Side-chain replacements in a minibinder against a Clostridia HAD-IB family hydrolase

The starting design was a 75-residue minibinder that laid helices 1 and 3 against a mostly helical, largely nonpolar patch of a HAD-IB family hydrolase from Clostridia. All structures and binding outcomes here were computed, not measured.

Target sequence: MLSVVKNADFKSPEGFILQKSYALFDFDGTLRKGDSIVSLCLYAHRRKLCTTGQLLKGIAYAAGYGLHLCSAERAKAAALCWMKGRLVPEVEAFSMDFCLHVLAPQLYPEGLKALRQEQARGASVLLITASPSFYLEPLETMLGVEAVIGTRMNVDDRERYTGDICGDNCRGVQKPLRLAEYLAARGDRLDYDTSSAYGDSASDLNMLELCARQVGVNPKPKLRKALEGRKNAEIVHWAPPEKE

Starting binder: MDLDEYEEFLLMTFEEHKEDFKKFLKKKGMDYEDTMKDWEERIKAGDKARLDAYKEMAKMQYELGEFIEEEKRKQ

Predicted starting complex, target first:
Amino acid sequence: MLSVVKNADFKSPEGFILQKSYALFDFDGTLRKGDSIVSLCLYAHRRKLCTTGQLLKGIAYAAGYGLHLCSAERAKAAALCWMKGRLVPEVEAFSMDFCLHVLAPQLYPEGLKALRQEQARGASVLLITASPSFYLEPLETMLGVEAVIGTRMNVDDRERYTGDICGDNCRGVQKPLRLAEYLAARGDRLDYDTSSAYGDSASDLNMLELCARQVGVNPKPKLRKALEGRKNAEIVHWAPPEKE
Amino acid sequence: MDLDEYEEFLLMTFEEHKEDFKKFLKKKGMDYEDTMKDWEERIKAGDKARLDAYKEMAKMQYELGEFIEEEKRKQ
């Protein structure tokens, strides 16, 4: 069939702009229950990378951040203080071990299914998360995710972690900004009409609204209220995997 | 926010490190059983009482972490 593509013959104002279908996933509370940085710190403590004192202080700050008592920067620095001075390859090996033995078994089965369905329809999957990306990056290979866009951690000129975050917490308005940065670096654009986004909290609204299909996963009250009534939104309830 | 999950985790963590927490509390003139009972009652009461208990638990968990590190240095 010879296609007559009269409207497609109009070049966009910017020439050859290629738009891609994306599936954007938050991680914590969306693809798994709870906050992965807590799991990371517990695992680091089990592996004797993190002292008991460091663990307790990190958890205290994580709770404080969740209660809006401290900044994201301070909370992450406290939670990850055990990383200060460690070489990037050392942390990468630990992160691979952590993803394989802790995170992968904890993924919502329905979340993994949704991710695979997005891939099957030809969408590029991105994780966009407030969690530090360094310990989630092994999921790129393990899940076939194109990239993990998360909170960056500072690395010094000797390839050692400093223990501090680099830039902003990847949350709220930072998620669209970080995505825009990612796409610009690749020369890509998100196709609103064919893209989907998945999140669990109101802080995900900025990301969700980048996509025509908006999915609230086990949504917290504020997100649930925001999505109710939207024709292009749906709410799903995913359960953790069965024990062992 | 999944505050119920953090609340439960904080309480479990104090229980897991009970002996060090008892030593810490003794230095502050406080009792372990009374402290845990007070927090649990405030959590059940909800609203501001629950939020205040959360803040207190987070602060004390940080201070316990510092106490444990200090005690290690003395050995």

From binder helix 1, Tyr6 hydrogen-bonded to target Asp35, Phe9 lay against target Val38 and Leu42, and His17 met target Thr52. Helix 3 ran along the target from Leu67, past Ile59, Lys57 and Leu56, to Gly53 and Thr51.

1. M1R replaced the binder's first residue, a loop methionine that grazed target Gly66 and Lys220. Benchmarked against the starting design, the variant ranked far lower for predicted binding. It had no reliable docked position. A positive charge near target Lys220 may have been unwelcome, but such faint contacts hardly explain so large a drop.

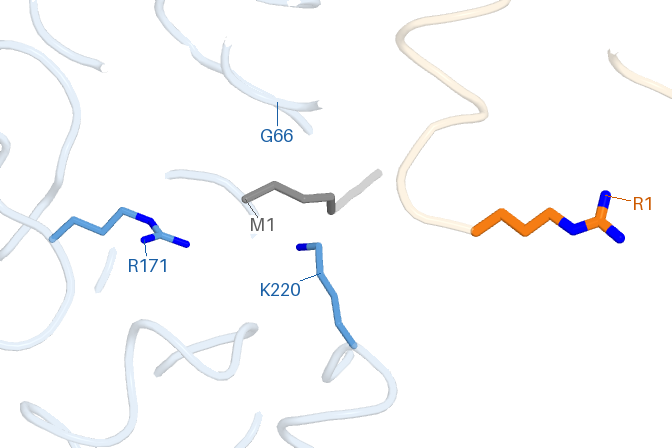
M1R overlaid on the earlier pose, with the old side chain gray, the new one orange, and target Gly66, Arg171 and Lys220 blue. The close-ups each come from a single predicted structure, whose polar contacts are dashed; the text goes by what most predictions agree on, which may be fewer bonds.

2. A58E changed a helix 3 alanine that lightly touched target Ala60 and Ala63. Engineered into the running best, it was predicted to loosen binding sharply. No convincing complex formed, probably because a longer, charged side chain found neither room nor a partner among those methyl groups.

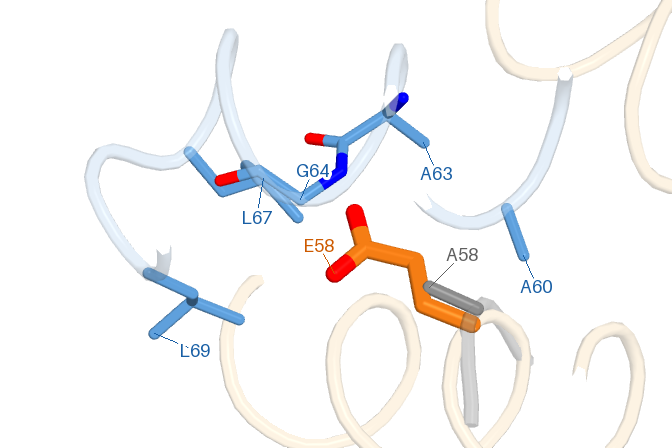
A58E overlaid on the earlier pose, near target Ala60, Ala63 and Gly64.

3. Y54L exchanged a helix 3 tyrosine resting on target Leu67. The way I see it, this was a predicted gain for binding, and it became the running best. Leu54 kept that contact, perhaps suiting an aliphatic neighbor better than the bulky phenol had. Elsewhere, binder Tyr6 gained contact with target Gly66 but lost its hydrogen bond to target Asp35, and binder Leu10 reached target Ala63. Binder Glu69 traded hydrogen bonds with target Thr51 and the Gly53 backbone for a salt bridge to target Lys57, so the benefit may not have been purely local.

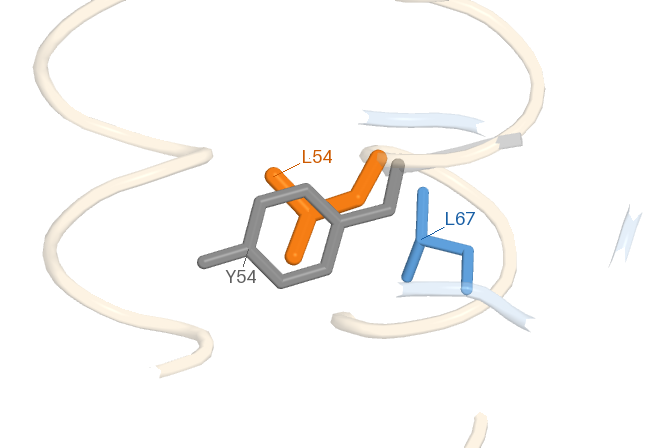
Y54L beside target Leu67.

4. E69I replaced that helix 3 glutamate, which sat against target Gly53 while pairing with target Lys57. Against the running best, the variant ranked far lower for modelled binding. The binder could not be placed with confidence, plausibly because isoleucine offered the lysine no countercharge.

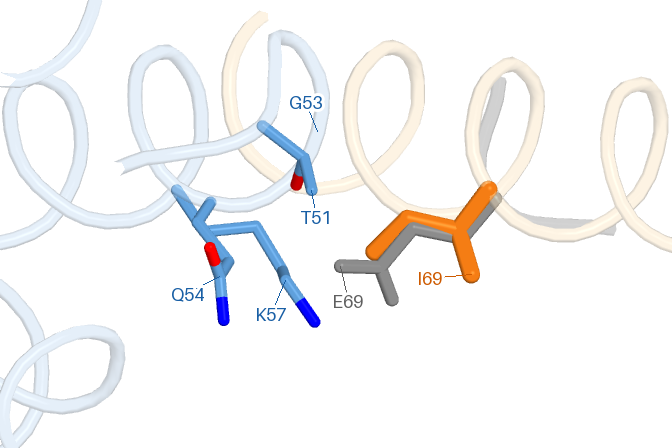
E69I overlaid on the earlier pose, near target Thr51, Gly53, Gln54 and Lys57.

5. E69K reversed the charge of the same binder residue, next to target Gly53 and Lys57. Built into the running best, it was predicted to weaken binding greatly. No dependable pose emerged, and the likely cause was that attraction to target Lys57 had become repulsion.

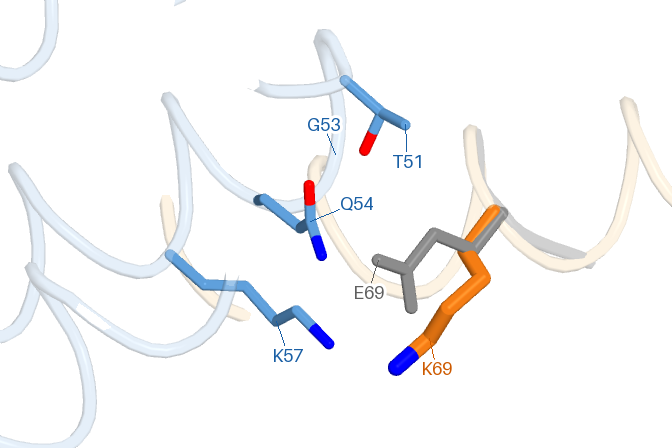
E69K overlaid on the earlier pose, near target Gly53 and Lys57.

6. Y62R replaced a helix 3 tyrosine lying against target Lys57 and Tyr61. As I read it, this was a large predicted loss for binding. The docking was uncertain. A ring can cover both a lysine's hydrocarbon stem and an aromatic neighbor, whereas arginine presumably fitted less well and brought like charges together.

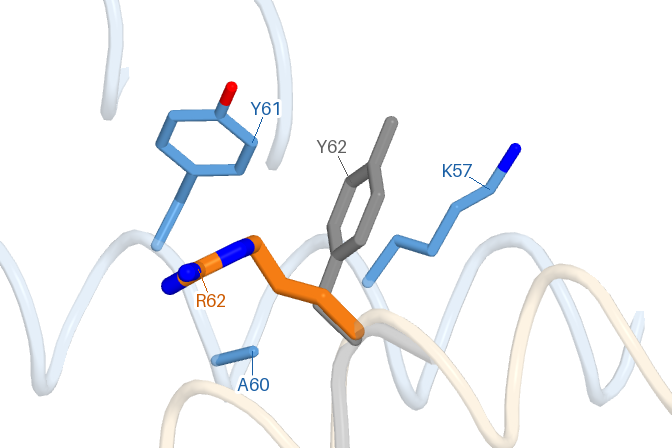
Y62R overlaid on the earlier pose, near target Lys57, Ala60 and Tyr61.

7. E66N changed another helix 3 glutamate, which also touched and salt-bridged target Lys57. Benchmarked against the running best, it ranked about equally for predicted binding and was not kept. Asn66 hydrogen-bonded to the same lysine. A neutral partner apparently sufficed here, perhaps because binder Glu69 still supplied a negative charge.

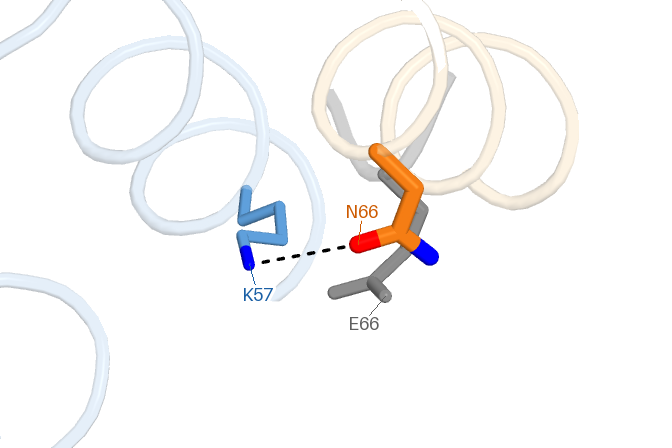
E66N beside target Lys57.

8. T13L replaced a helix 1 threonine in contact with target Leu56. Engineered into the running best, it tightened predicted binding and was carried forward with Y54L. Leu13 touched both Leu56 and Ile59 of the target, while binder Met1 lost a contact with target Val38. Leucine's longer, wholly nonpolar side chain probably covered this greasy surface better, and it also tends to favor a helix.

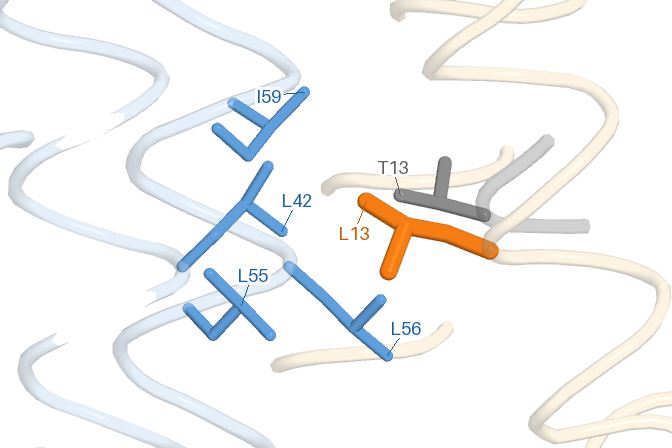
T13L among target Leu42, Leu55, Leu56 and Ile59.

9. K55N changed a helix 3 lysine that leaned on target Leu67 and Leu69. To my eye, it was a heavy loss for computed binding. The variant found no trustworthy pose. Lysine's long methylene chain had likely served as hydrophobic packing, which short, polar asparagine could not supply.

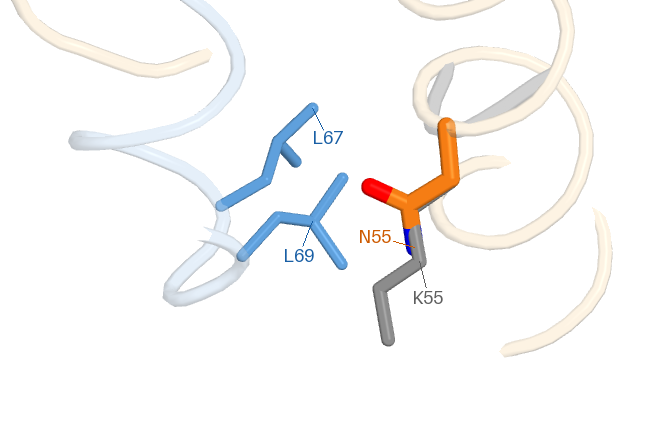
K55N overlaid on the earlier pose, near target Leu67 and Leu69.

10. E69S put serine in place of the binder glutamate contacting target Gly53 and Lys57. Compared with the running best, it ranked far lower for predicted binding. Its placement was unreliable. Serine is polar, but was presumably too short, as well as uncharged, to stand in for the salt bridge.

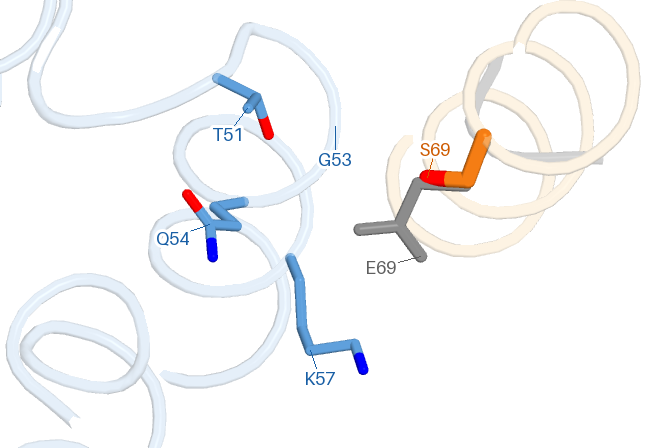
E69S near target Thr51, Gly53, Gln54 and Lys57.

11. G65T added a side chain to a helix 3 glycine that skimmed target Gly53, Leu56 and Lys57. Introduced into the running best, it was predicted to loosen binding severely. No well-defined complex resulted. Glycine probably let the two helices approach closely, leaving no space for a branched residue.

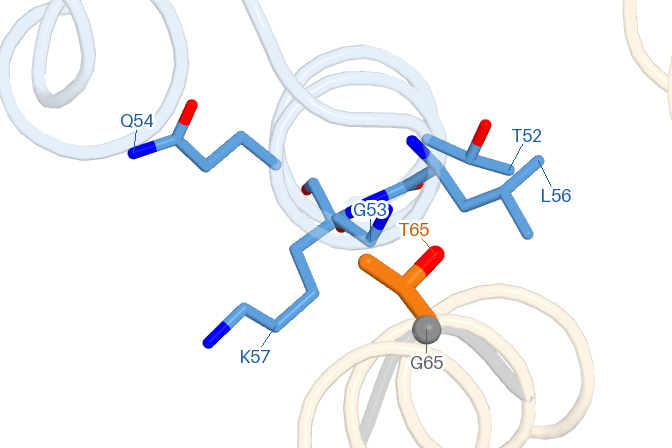
G65T overlaid on the earlier pose, near target Gly53, Leu56 and Lys57.

12. F9V replaced the helix 1 phenylalanine lying on target Val38 and Leu42. The way I see it, this was a large predicted gain, making Y54L+T13L+F9V the running best. Val9 retained target Val38 and touched target Ile59 instead of Leu42. Binder Leu10 and Ile68 lost their packing against target Ala63 and Thr52, respectively. The smaller residue may have let helix 1 seat more comfortably, though the contacts alone did not explain the size of the gain.

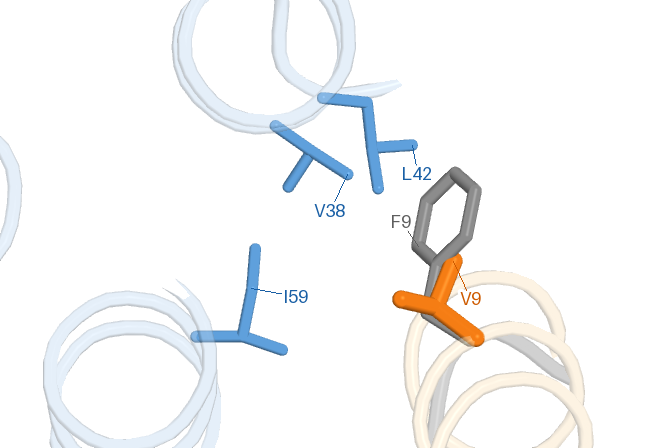
F9V among target Val38, Leu42 and Ile59.

13. G65T came up again, now alongside binder Val9, at the glycine still brushing target Gly53, Leu56 and Lys57. Against this running best, it ranked far lower for modelled binding. Again there was no credible pose, suggesting that the helix 1 change had opened no room here.

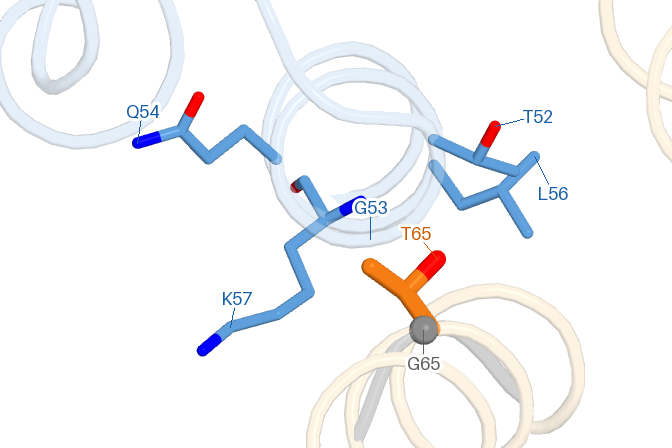
G65T overlaid on the earlier pose, near target Thr52, Gly53, Gln54, Leu56 and Lys57.

14. I68K changed a helix 3 isoleucine in glancing contact with target Thr52, Gly53 and Leu56. Engineered into the running best, it loosened predicted binding greatly. Lys68 kept only a faint touch on target Thr52. Isoleucine may have sheltered the edge of the nonpolar patch, or the added positive charge may have been unfavorable on the face approaching target Lys57.

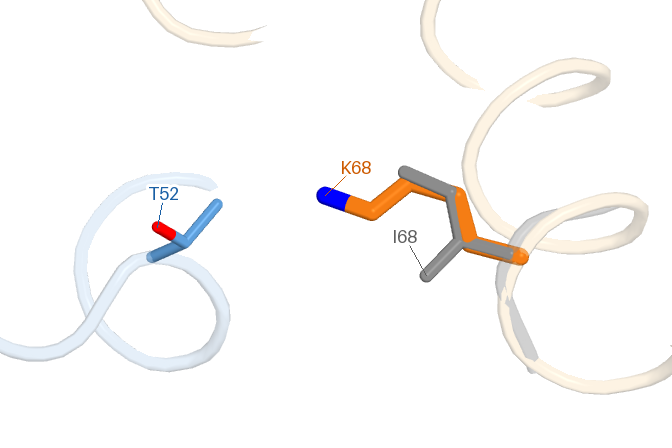
I68K beside target Thr52, with the old binder overlaid on the new pose.

15. E69N substituted a neutral amide for the binder glutamate that met target Gly53 and Lys57. I read it as a major predicted loss for binding. Asn69 only grazed target Thr51, Gly53 and Lys57, with no salt bridge. Since isoleucine, lysine and serine had also fared badly, the position probably depended on a negative charge within reach of that lysine.

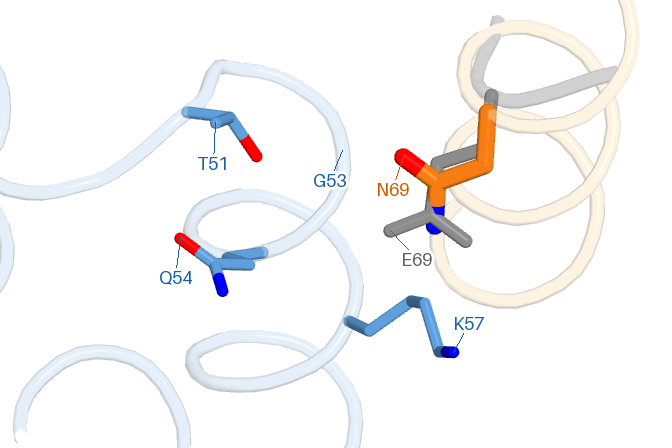
E69N near target Thr51, Gly53, Gln54 and Lys57.

16. Q61Y replaced a helix 3 glutamine resting against target Leu56. Benchmarked against the running best, the variant ranked far lower for computed binding. No clear docking arrangement was found, possibly because the rigid ring was too bulky for the middle of the interface.

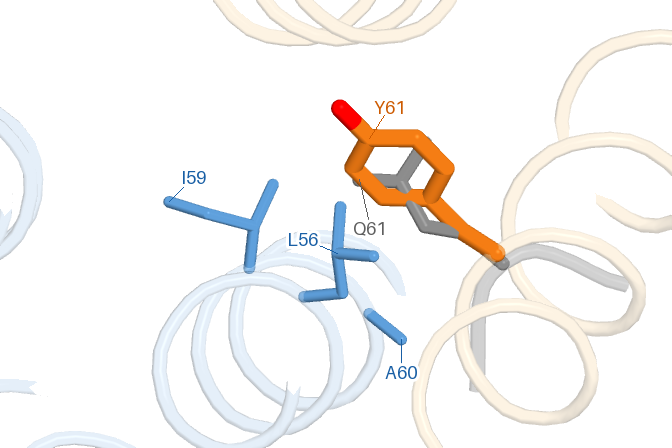
Q61Y near target Leu56, Ile59 and Ala60.

17. L13I swapped the helix 1 leucine on target Leu56 and Ile59 for its isomer. Built into the running best, it was predicted to weaken binding sharply. Ile13 touched the same two residues, and binder Ile68 regained packing on target Thr52, so the contacts did not explain the drop. Isoleucine, like the original threonine, branches at the beta carbon, a shape that may have suited this helical site less well.

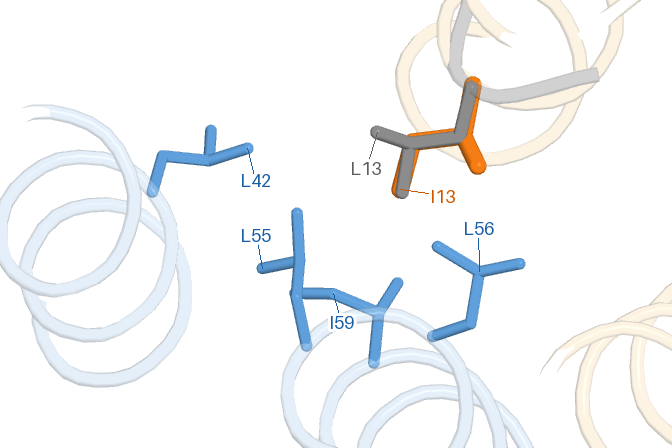
L13I among target Leu42, Leu55, Leu56 and Ile59.

The best design overall was Y54L+T13L+F9V, which ranked far above the start for predicted binding and had a confidently modelled interface.

Final binder: MDLDEYEEVLLMLFEEHKEDFKKFLKKKGMDYEDTMKDWEERIKAGDKARLDALKEMAKMQYELGEFIEEEKRKQ

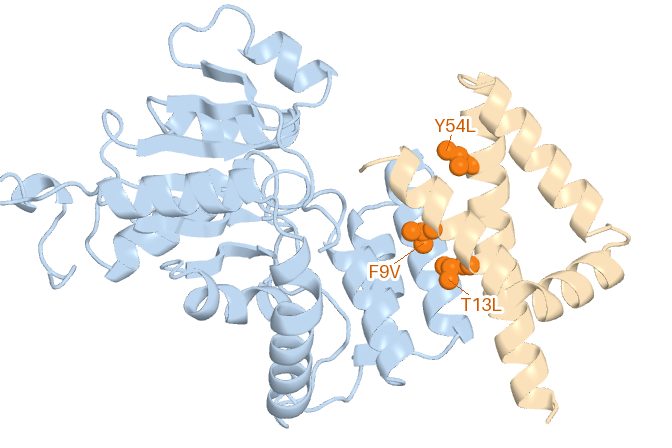
The final complex, with the target pale blue, the binder pale orange and the side chains changed from the start as orange spheres.

For this target, the predictions favored aliphatic side chains of the appropriate shape: binder Val9 on target Val38 and Ile59, binder Leu13 on target Leu56 and Ile59, and binder Leu54 on target Leu67. They also favored keeping the binder's long Lys55 against target Leu67 and Leu69, its aromatic Tyr62 against target Lys57 and Tyr61, and its acidic Glu69 paired with target Lys57. Binder Glu66 tolerated asparagine. Binder Tyr6, hydrogen-bonded to target Asp35 again in the final model, was never varied.

The predictions disfavored larger residues at binder Ala58, Gln61 and Gly65, new positive charges at binder positions 1, 62, 68 and 69, and beta branching at binder position 13. Even binder residues that scarcely met the target, such as Ala58, Gly65 and Ile68, were better kept than given the replacements tried.